The target was a NUDIX family hydrolase from Actinomycetes.

Target sequence: MFAERVDVAYTLVSDATGDRVLLVRNKDTWSLPGGRREGGETLAEAAVRETKEEAGVVVEAGPVIHVSERIDAAVHDVFTVFRAELLSGEPTADRLDKDVSAAAWVAVDEASALMPWYPDGVAALLAAAGACYSTARA

Starting minibinder: GLTPEERERTRRNQQAMARMAEADAMSELNKRQALHALYGTLERVPAGDPRYQELRAMAQRIIAILEEQLR

The two are predicted to dock like this:
Amino acid sequence: MFAERVDVAYTLVSDATGDRVLLVRNKDTWSLPGGRREGGETLAEAAVRETKEEAGVVVEAGPVIHVSERIDAAVHDVFTVFRAELLSGEPTADRLDKDVSAAAWVAVDEASALMPWYPDGVAALLAAAGACYSTARA
Amino acid sequence: GLTPEERERTRRNQQAMARMAEADAMSELNKRQALHALYGTLERVPAGDPRYQELRAMAQRIIAILEEQLR
């Protein structure tokens, strides 16, 4: 028996110039907006919901640009990043989400340094062609 | 030895690992992201190749730190 799978979904949102990406701050560290998929959600729905909760913006999820999967006896994690388009709003920390202290547009090179787990950097994520993401709901 | 591109990638990996070693500040999900990247490095970089021995040792040390913190 292996650990139950945990899905975490993120958005990569760039500003109008393409020079900055949206990050959120949790516990003195920065990440893409995102979090655990909840029951009844698709991965894209989780990514969009978390982005609104943490950064106060409404986005539309597009292609999948990065997937990381790790499995061992105690852990089965799948982390998915969607390219997403800003539909409305300005980044702001959601006061109802007390774990997130800031939401901001961050220059791509700085974002890469803040998120070292993307080995080819945030620029490579932005350049990725991505894969089509399709859903069906019964 | 390593090609110039391989040396630069190794340098970038070592810098990234140094940032991940500041694990006290990272959120739970960021620690798990770091573990994904570190195990990925160990899968991709040849075991037993002396050119990568230091990089692999660094990754293993940081993995141990992060796994202890996530318990």

All structures and changes in binding described here came from prediction, not measurement.

## Mutant 1

R9N/S27Q/L35Q was predicted to bind much more weakly than the starting sequence, which remained the working design. Binder R9 had formed a salt bridge with target D120, and binder L35 had rested against target R70. In the binder's loop, S27 had touched target N26 and made a backbone hydrogen bond to target T29. Losing the charge at position 9 may have mattered, but the mutant had no reliable pose in which to check.

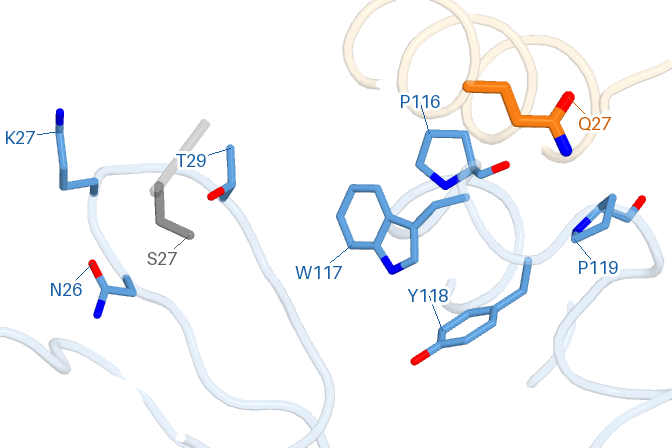
S27Q overlaid on the earlier pose near target N26 and T29, with the old side chain gray, the new one orange and target residues blue. Each close-up shows one of several predicted models, with close polar atoms joined by dashes; a bond that most other predictions lack is treated as absent in the text.

## Mutant 2

M26Y/Q33S/L35Y/E67V was a far poorer predicted binder. On binder helix 2, Q33 had lain against target F79 and W117 and hydrogen-bonded to target Y118. Serine was probably too short to reach across this aromatic patch, although the uncertain complex left the other mutations equally suspect.

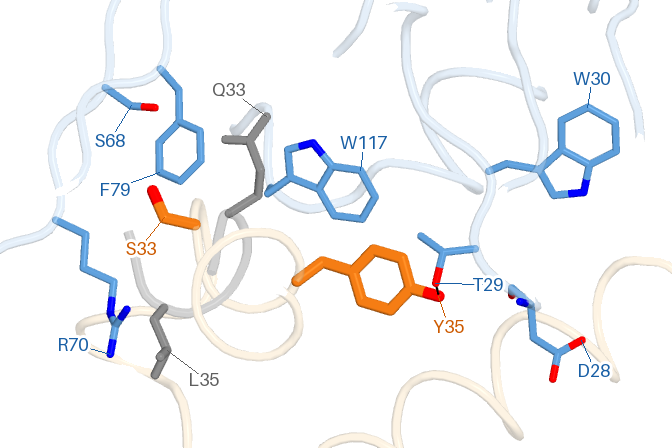
Q33S and L35Y with target R70, F79 and W117.

## Mutant 3

R9K/R19L/S27A was expected to hurt binding badly. Lysine kept the positive charge that had faced target D120, whereas leucine shortened a helix 1 side chain that had reached target A113 and P116. Alanine removed a hydroxyl from the binder's loop. No dependable pose emerged, so the contacts could not explain the loss.

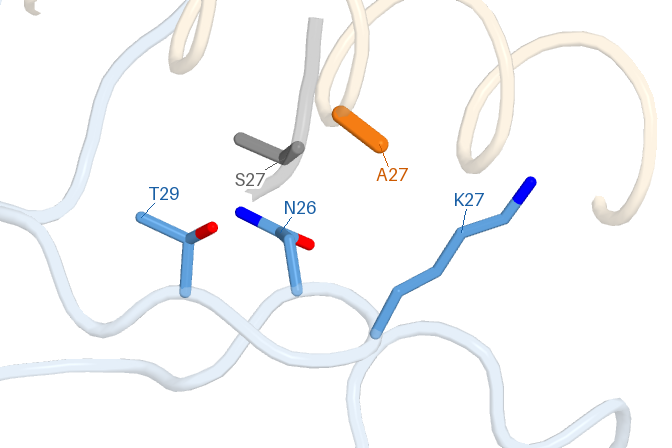
S27A beside target N26, K27 and T29.

## Mutant 4

With S27N/N30D/Q33P, the modelled interface deteriorated sharply. Binder N30 had hydrogen-bonded to target T29 and the backbone of target W30 while leaning on target W117. Aspartate lacks the amide's hydrogen-bond donor, and proline tends to disrupt a helix. Either could explain why the binder no longer docked convincingly.

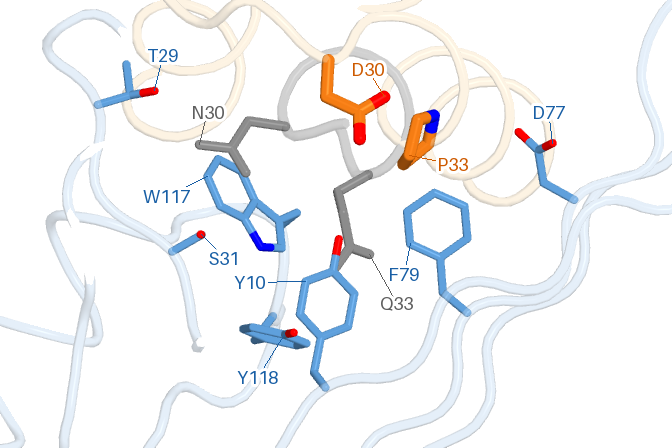
N30D and Q33P overlaid on the earlier pose near target T29, F79 and W117.

## Mutant 5

M26N/S27Q/E28A/L35E was predicted to bind far more weakly. The mutations removed the salt bridge from binder E28 to target R36 and put polar groups where binder M26 and L35 had met target T29 and R70, respectively. Charge pairing and nonpolar contact may both have suffered, but the new arrangement was unresolved.

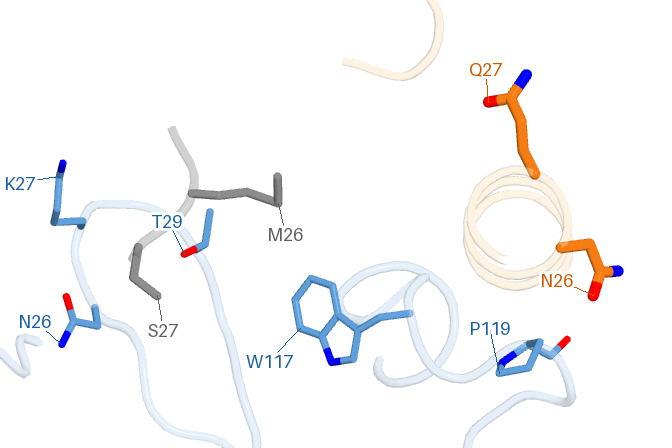
M26N and S27Q overlaid on the earlier pose near target N26, T29 and W117.

## Mutant 6

R9K/A25D/E28I/R32Y was a much poorer predicted binder. Early in helix 2, binder E28 and R32 had paired with the opposite charges of target R36 and D77. Neither isoleucine nor tyrosine could form those salt bridges, a plausible cause of the loss, though no trustworthy pose was available to support it.

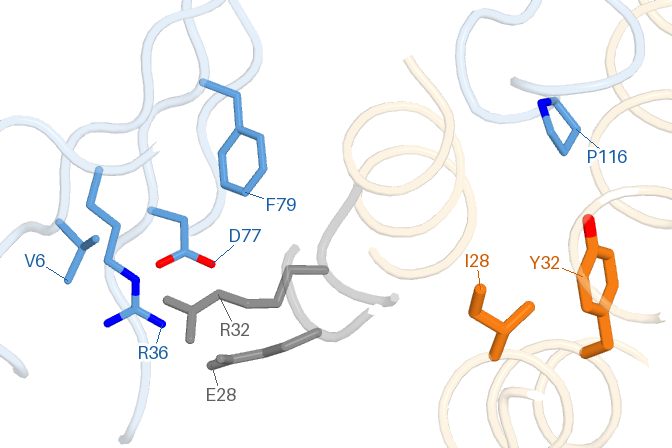
R32Y and E28I overlaid on the earlier pose near target R36, D77 and F79.

## Mutant 7

N30F/Q33I/L35V was expected to hurt greatly. The amides of binder N30 and Q33 had hydrogen-bonded to the target on and around its aromatic patch. Their hydrophobic replacements could not, and the binder found no clear placement. This suggested that the patch needed suitable shape and polarity as well as nonpolar surface.

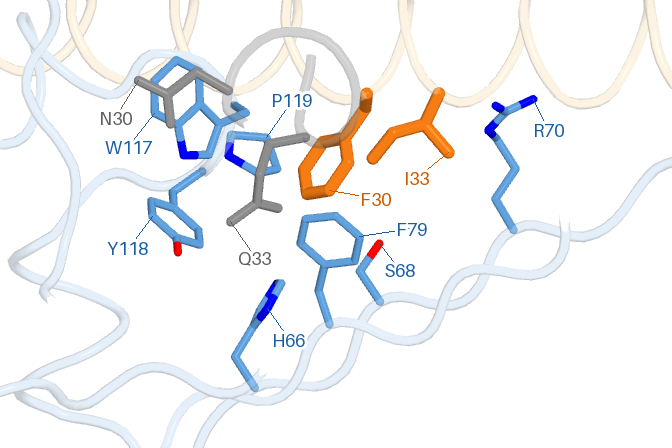
Q33I and N30F overlaid on the earlier pose near target F79, W117 and Y118.

## Mutant 8

The modelled interface of A25K/L29K/N30H/R32V deteriorated severely. Lysine put a charge where binder L29 had covered the nonpolar target V8, histidine altered the hydrogen-bonding group at position 30, and valine gave up the salt bridge to target D77. Any of these could have contributed, and the pose was too uncertain to distinguish them.

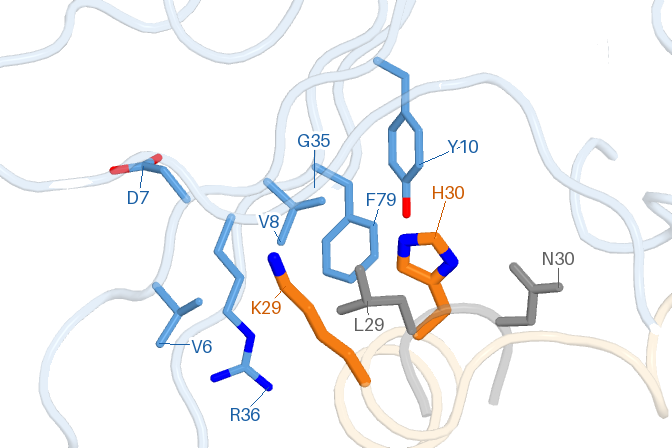
L29K and N30H overlaid on the earlier pose near target V8, Y10 and R36.

## Mutant 9

D24R/Q33H/I62L/I65Q was predicted to bind more tightly and became the working design. Binder H33 lost glutamine's hydrogen bond but nestled among target Y10, F79, W117 and Y118. A compact, polar ring plausibly suited these aromatic neighbours. Binder R24 only grazed target D28, and L62 and Q65 on helix 3 made no lasting contact. Q33H was therefore the likeliest contributor, although it was not tested alone.

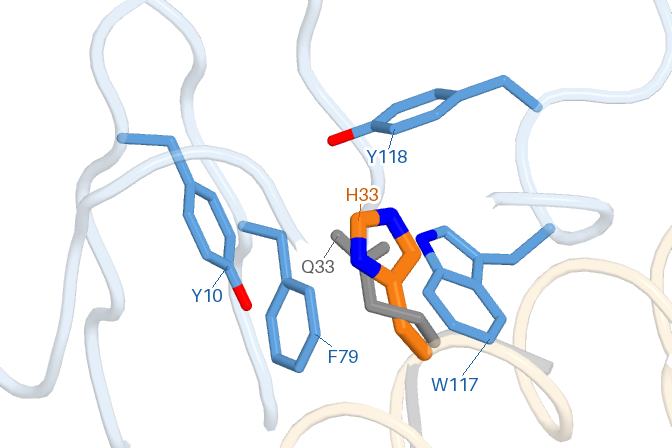
Q33H among target Y10, F79, W117 and Y118.

## Mutant 10

M20R/R24E/A25S was a poorer predicted binder than the new working design. Binder M20 had lain on target P116, whereas R20 formed a salt bridge with target D97 and touched target V100. Binder E24 met target K27, but S25 lost alanine's backbone hydrogen bond with target D28. The binder shifted, gaining contacts through its M26 while helix 1 let go of target A113, P116 and D120. The new contacts apparently did not repay those lost.

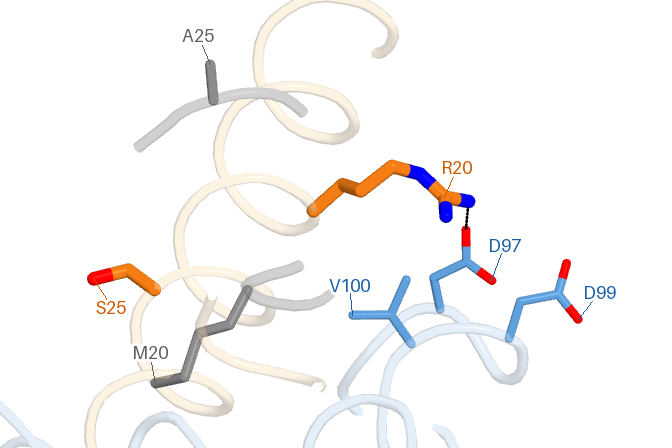
M20R and A25S near target D97 and V100, with the old binder overlaid on the new pose.

## Mutant 11

A25S/H33W/A34Y/Y39Q was predicted to bind much more weakly. In a shifted pose, binder W33 touched target S68 and F79 but lacked histidine's contacts with target Y10, W117 and Y118. Binder Y34 did reach target W117, yet S25 disengaged and Q39 lost tyrosine's contact with target R70. The enlarged rings may have been too bulky for helix 2 to sit as before.

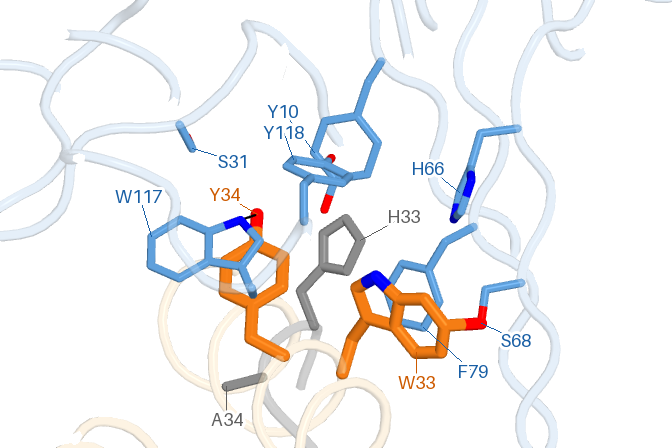
H33W and A34Y with target S68, F79 and W117.

## Mutant 12

With A16E/A25P/R32M, the modelled interface deteriorated greatly. Binder E16 lost alanine's contact with target P116, and P25, which has no backbone NH, lost the hydrogen bond with target D28. Binder M32 touched target V75 instead of pairing with target D77. As the pose moved, binder R24 took over that salt bridge, but this seemingly could not offset the losses along helix 1 and the loop.

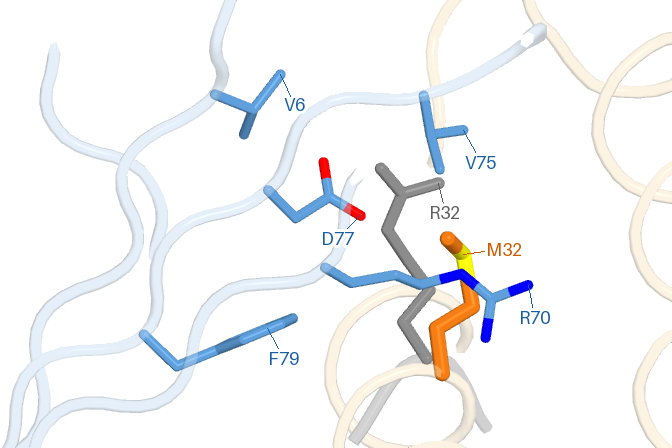
R32M near target V75, D77 and F79.

## Mutant 13

Q14F/M17I/A34S was a far better predicted binder and was carried forward as the working design. Binder I17 settled against target P116, where methionine had made no steady contact. Nearby, binder N13 also gained contact with P116, binder R9 hydrogen-bonded to the backbone of target P119, and binder M20 reached target T29, while R19 lost its contacts.

Binder F14 had no consistent target partner, and S34 only brushed target W117. Better seating of helix 1 along the target's proline-containing loop was a reasonable explanation, but no single mutation could be credited.

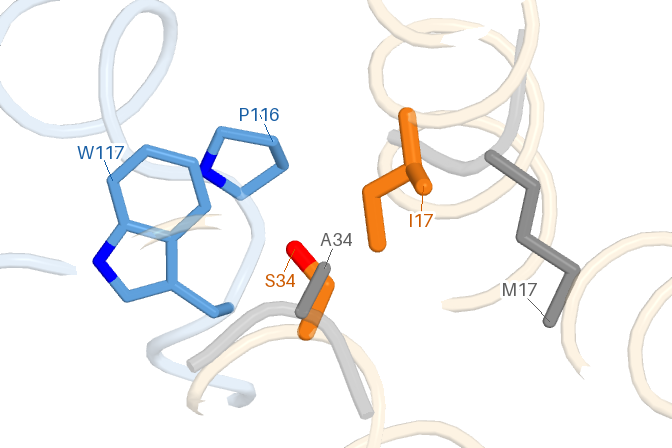
M17I and A34S near target P116 and W117, with the old binder overlaid on the new pose.

## Mutant 14

E28V/N30G/S34D was expected to hurt binding severely. It removed the binder's salt bridge to target R36 and the side chain that had hydrogen-bonded to target T29 and W30. Glycine may also have loosened helix 2, and aspartate may have been ill suited beside target W117. The mutant could not be placed with confidence.

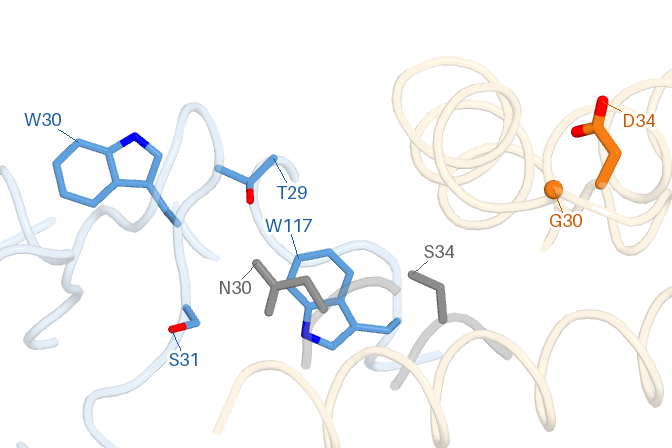
N30G and S34D overlaid on the earlier pose near target T29, W30 and W117.

## Mutant 15

N13R/L29Y/S34M/L35E was predicted to bind far more weakly. Yet every new side chain found a partner. Binder R13 hydrogen-bonded to the target backbone at P116 instead of P119, Y29 touched target V8 and R36, M34 lay on target W117, and E35 paired with target R70. Elsewhere, binder R9 lost its hydrogen bond to target P119 and binder M26 left target W117. These exchanges did not readily explain so large a loss.

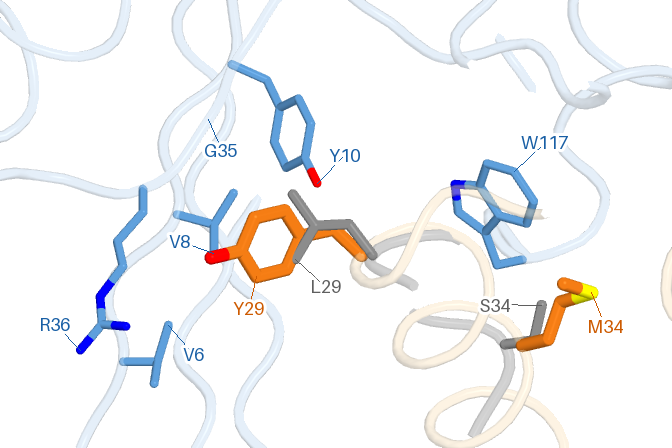
L29Y and S34M with target V8, R36 and W117.

## Mutant 16

E5A/S27P/T41F left predicted binding about the same and was not kept. Binder P27 lost serine's backbone hydrogen bond to target T29 but rested against target N26 and T29, and the backbone of binder A25 switched from target D28 to T29. The loop seemed able to accommodate proline by rearranging its bonds. Binder positions 5 and 41 made no steady contact before or after.

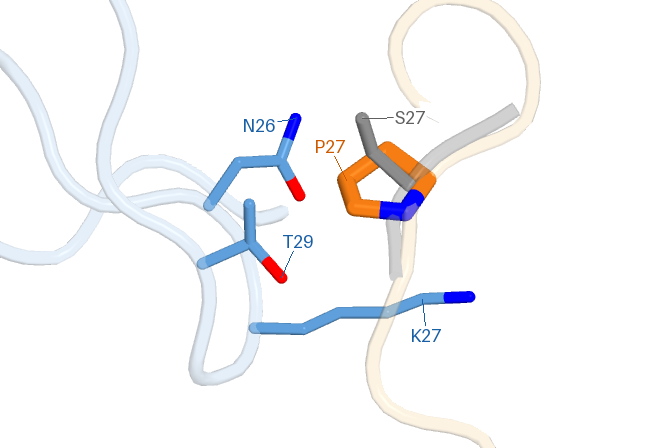
S27P beside target N26, K27 and T29.

## Mutant 17

I17M/S27P/S34A/H36N was expected neither to help nor to hurt appreciably, so the working design stood. Binder H36 had hydrogen-bonded to target S68 and lain across the neighbouring strands. N36 touched less of that surface but hydrogen-bonded to target S68 and R70, perhaps a fair exchange. Binder M17 and A34 both met target W117, while binder N30 lost its hydrogen bond to target T29.

Reversing M17I and A34S thus carried no clear net cost. Either the accompanying mutations compensated, or binder F14 mattered more than its lack of contacts implied.

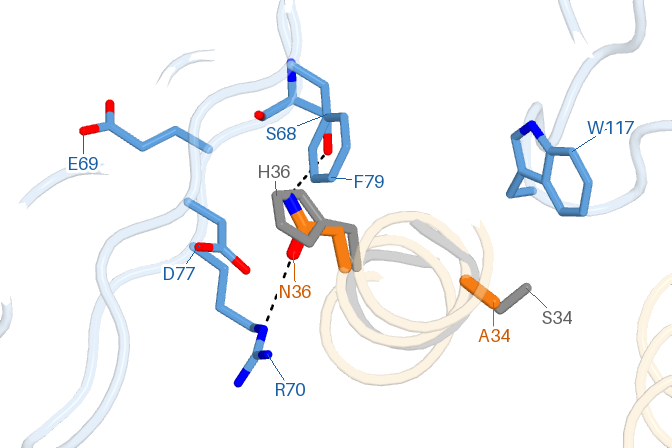
H36N and S34A with target S68, R70, F79 and W117.

## Mutant 18

N13W/S27E/N30H/Y39M was a much poorer predicted binder. It replaced the asparagines that had hydrogen-bonded to the target backbone at P119 and W30, and removed the ring lying against target R70. Larger side chains may not have fitted those close polar contacts, though the lack of a credible pose left this uncertain.

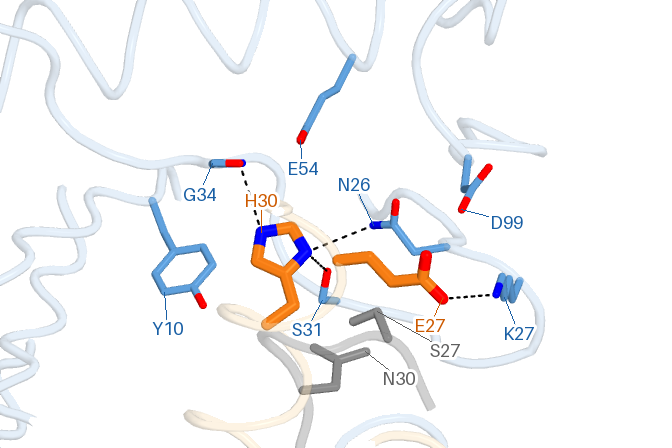
N30H and S27E with target Y10, N26, K27 and S31.

## Mutant 19

With S27F/H33W/A37V, the modelled interface deteriorated drastically. Each mutation added bulk where the binder already touched the target: at target N26 for position 27, the aromatic patch for 33, and target W117 for 37. No reliable complex emerged. Crowding was a plausible cause, consistent with the earlier mutant carrying H33W.

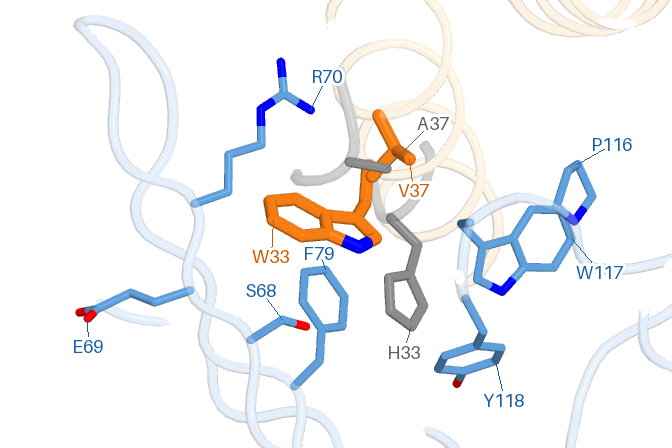
H33W and A37V with target F79, W117 and Y118.

## What the predictions favored

The best design overall was mutant 13, which carried Q14F/M17I/D24R/Q33H/A34S/I62L/I65Q and was predicted to bind far more tightly than the start.

Final sequence: GLTPEERERTRRNFQAIARMAEARAMSELNKRHSLHALYGTLERVPAGDPRYQELRAMAQRLIAQLEEQLR

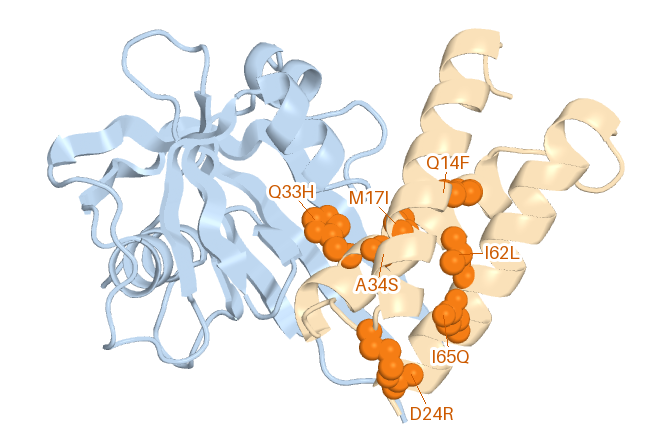
The final complex, with the target pale blue, the binder pale orange and side chains that differ from the start as orange spheres.

Because mutations always came in groups, the preferences at individual positions remained inferences. At the centre, the predictions favored binder helix 2 lying against target F79, W117 and Y118, with a compact histidine ring at position 33, a small alanine at 37 and a hydrogen-bonding asparagine at 30. Every mutant that replaced N30 was a far poorer predicted binder. Around this core, they favored an acidic residue at binder position 28 for target R36, a basic one at 32 for target D77, leucine at 29 for target V8 and tyrosine at 39 for target R70. Either histidine or asparagine at 36 could hydrogen-bond to target S68.

On helix 1, the favored arrangement set the nonpolar binder residues A16, I17 and M20 against target P116. Binder R9 and N13 bonded to the backbone of target P119, and R9 also paired with target D120. The binder's loop held target D28 and T29 through backbone hydrogen bonds and tolerated serine or proline at position 27.

The predictions disfavored combinations that removed the helix 2 salt bridges, put tryptophan at 33, or introduced charges at the nonpolar positions 16, 20 and 29, even when new contacts appeared elsewhere.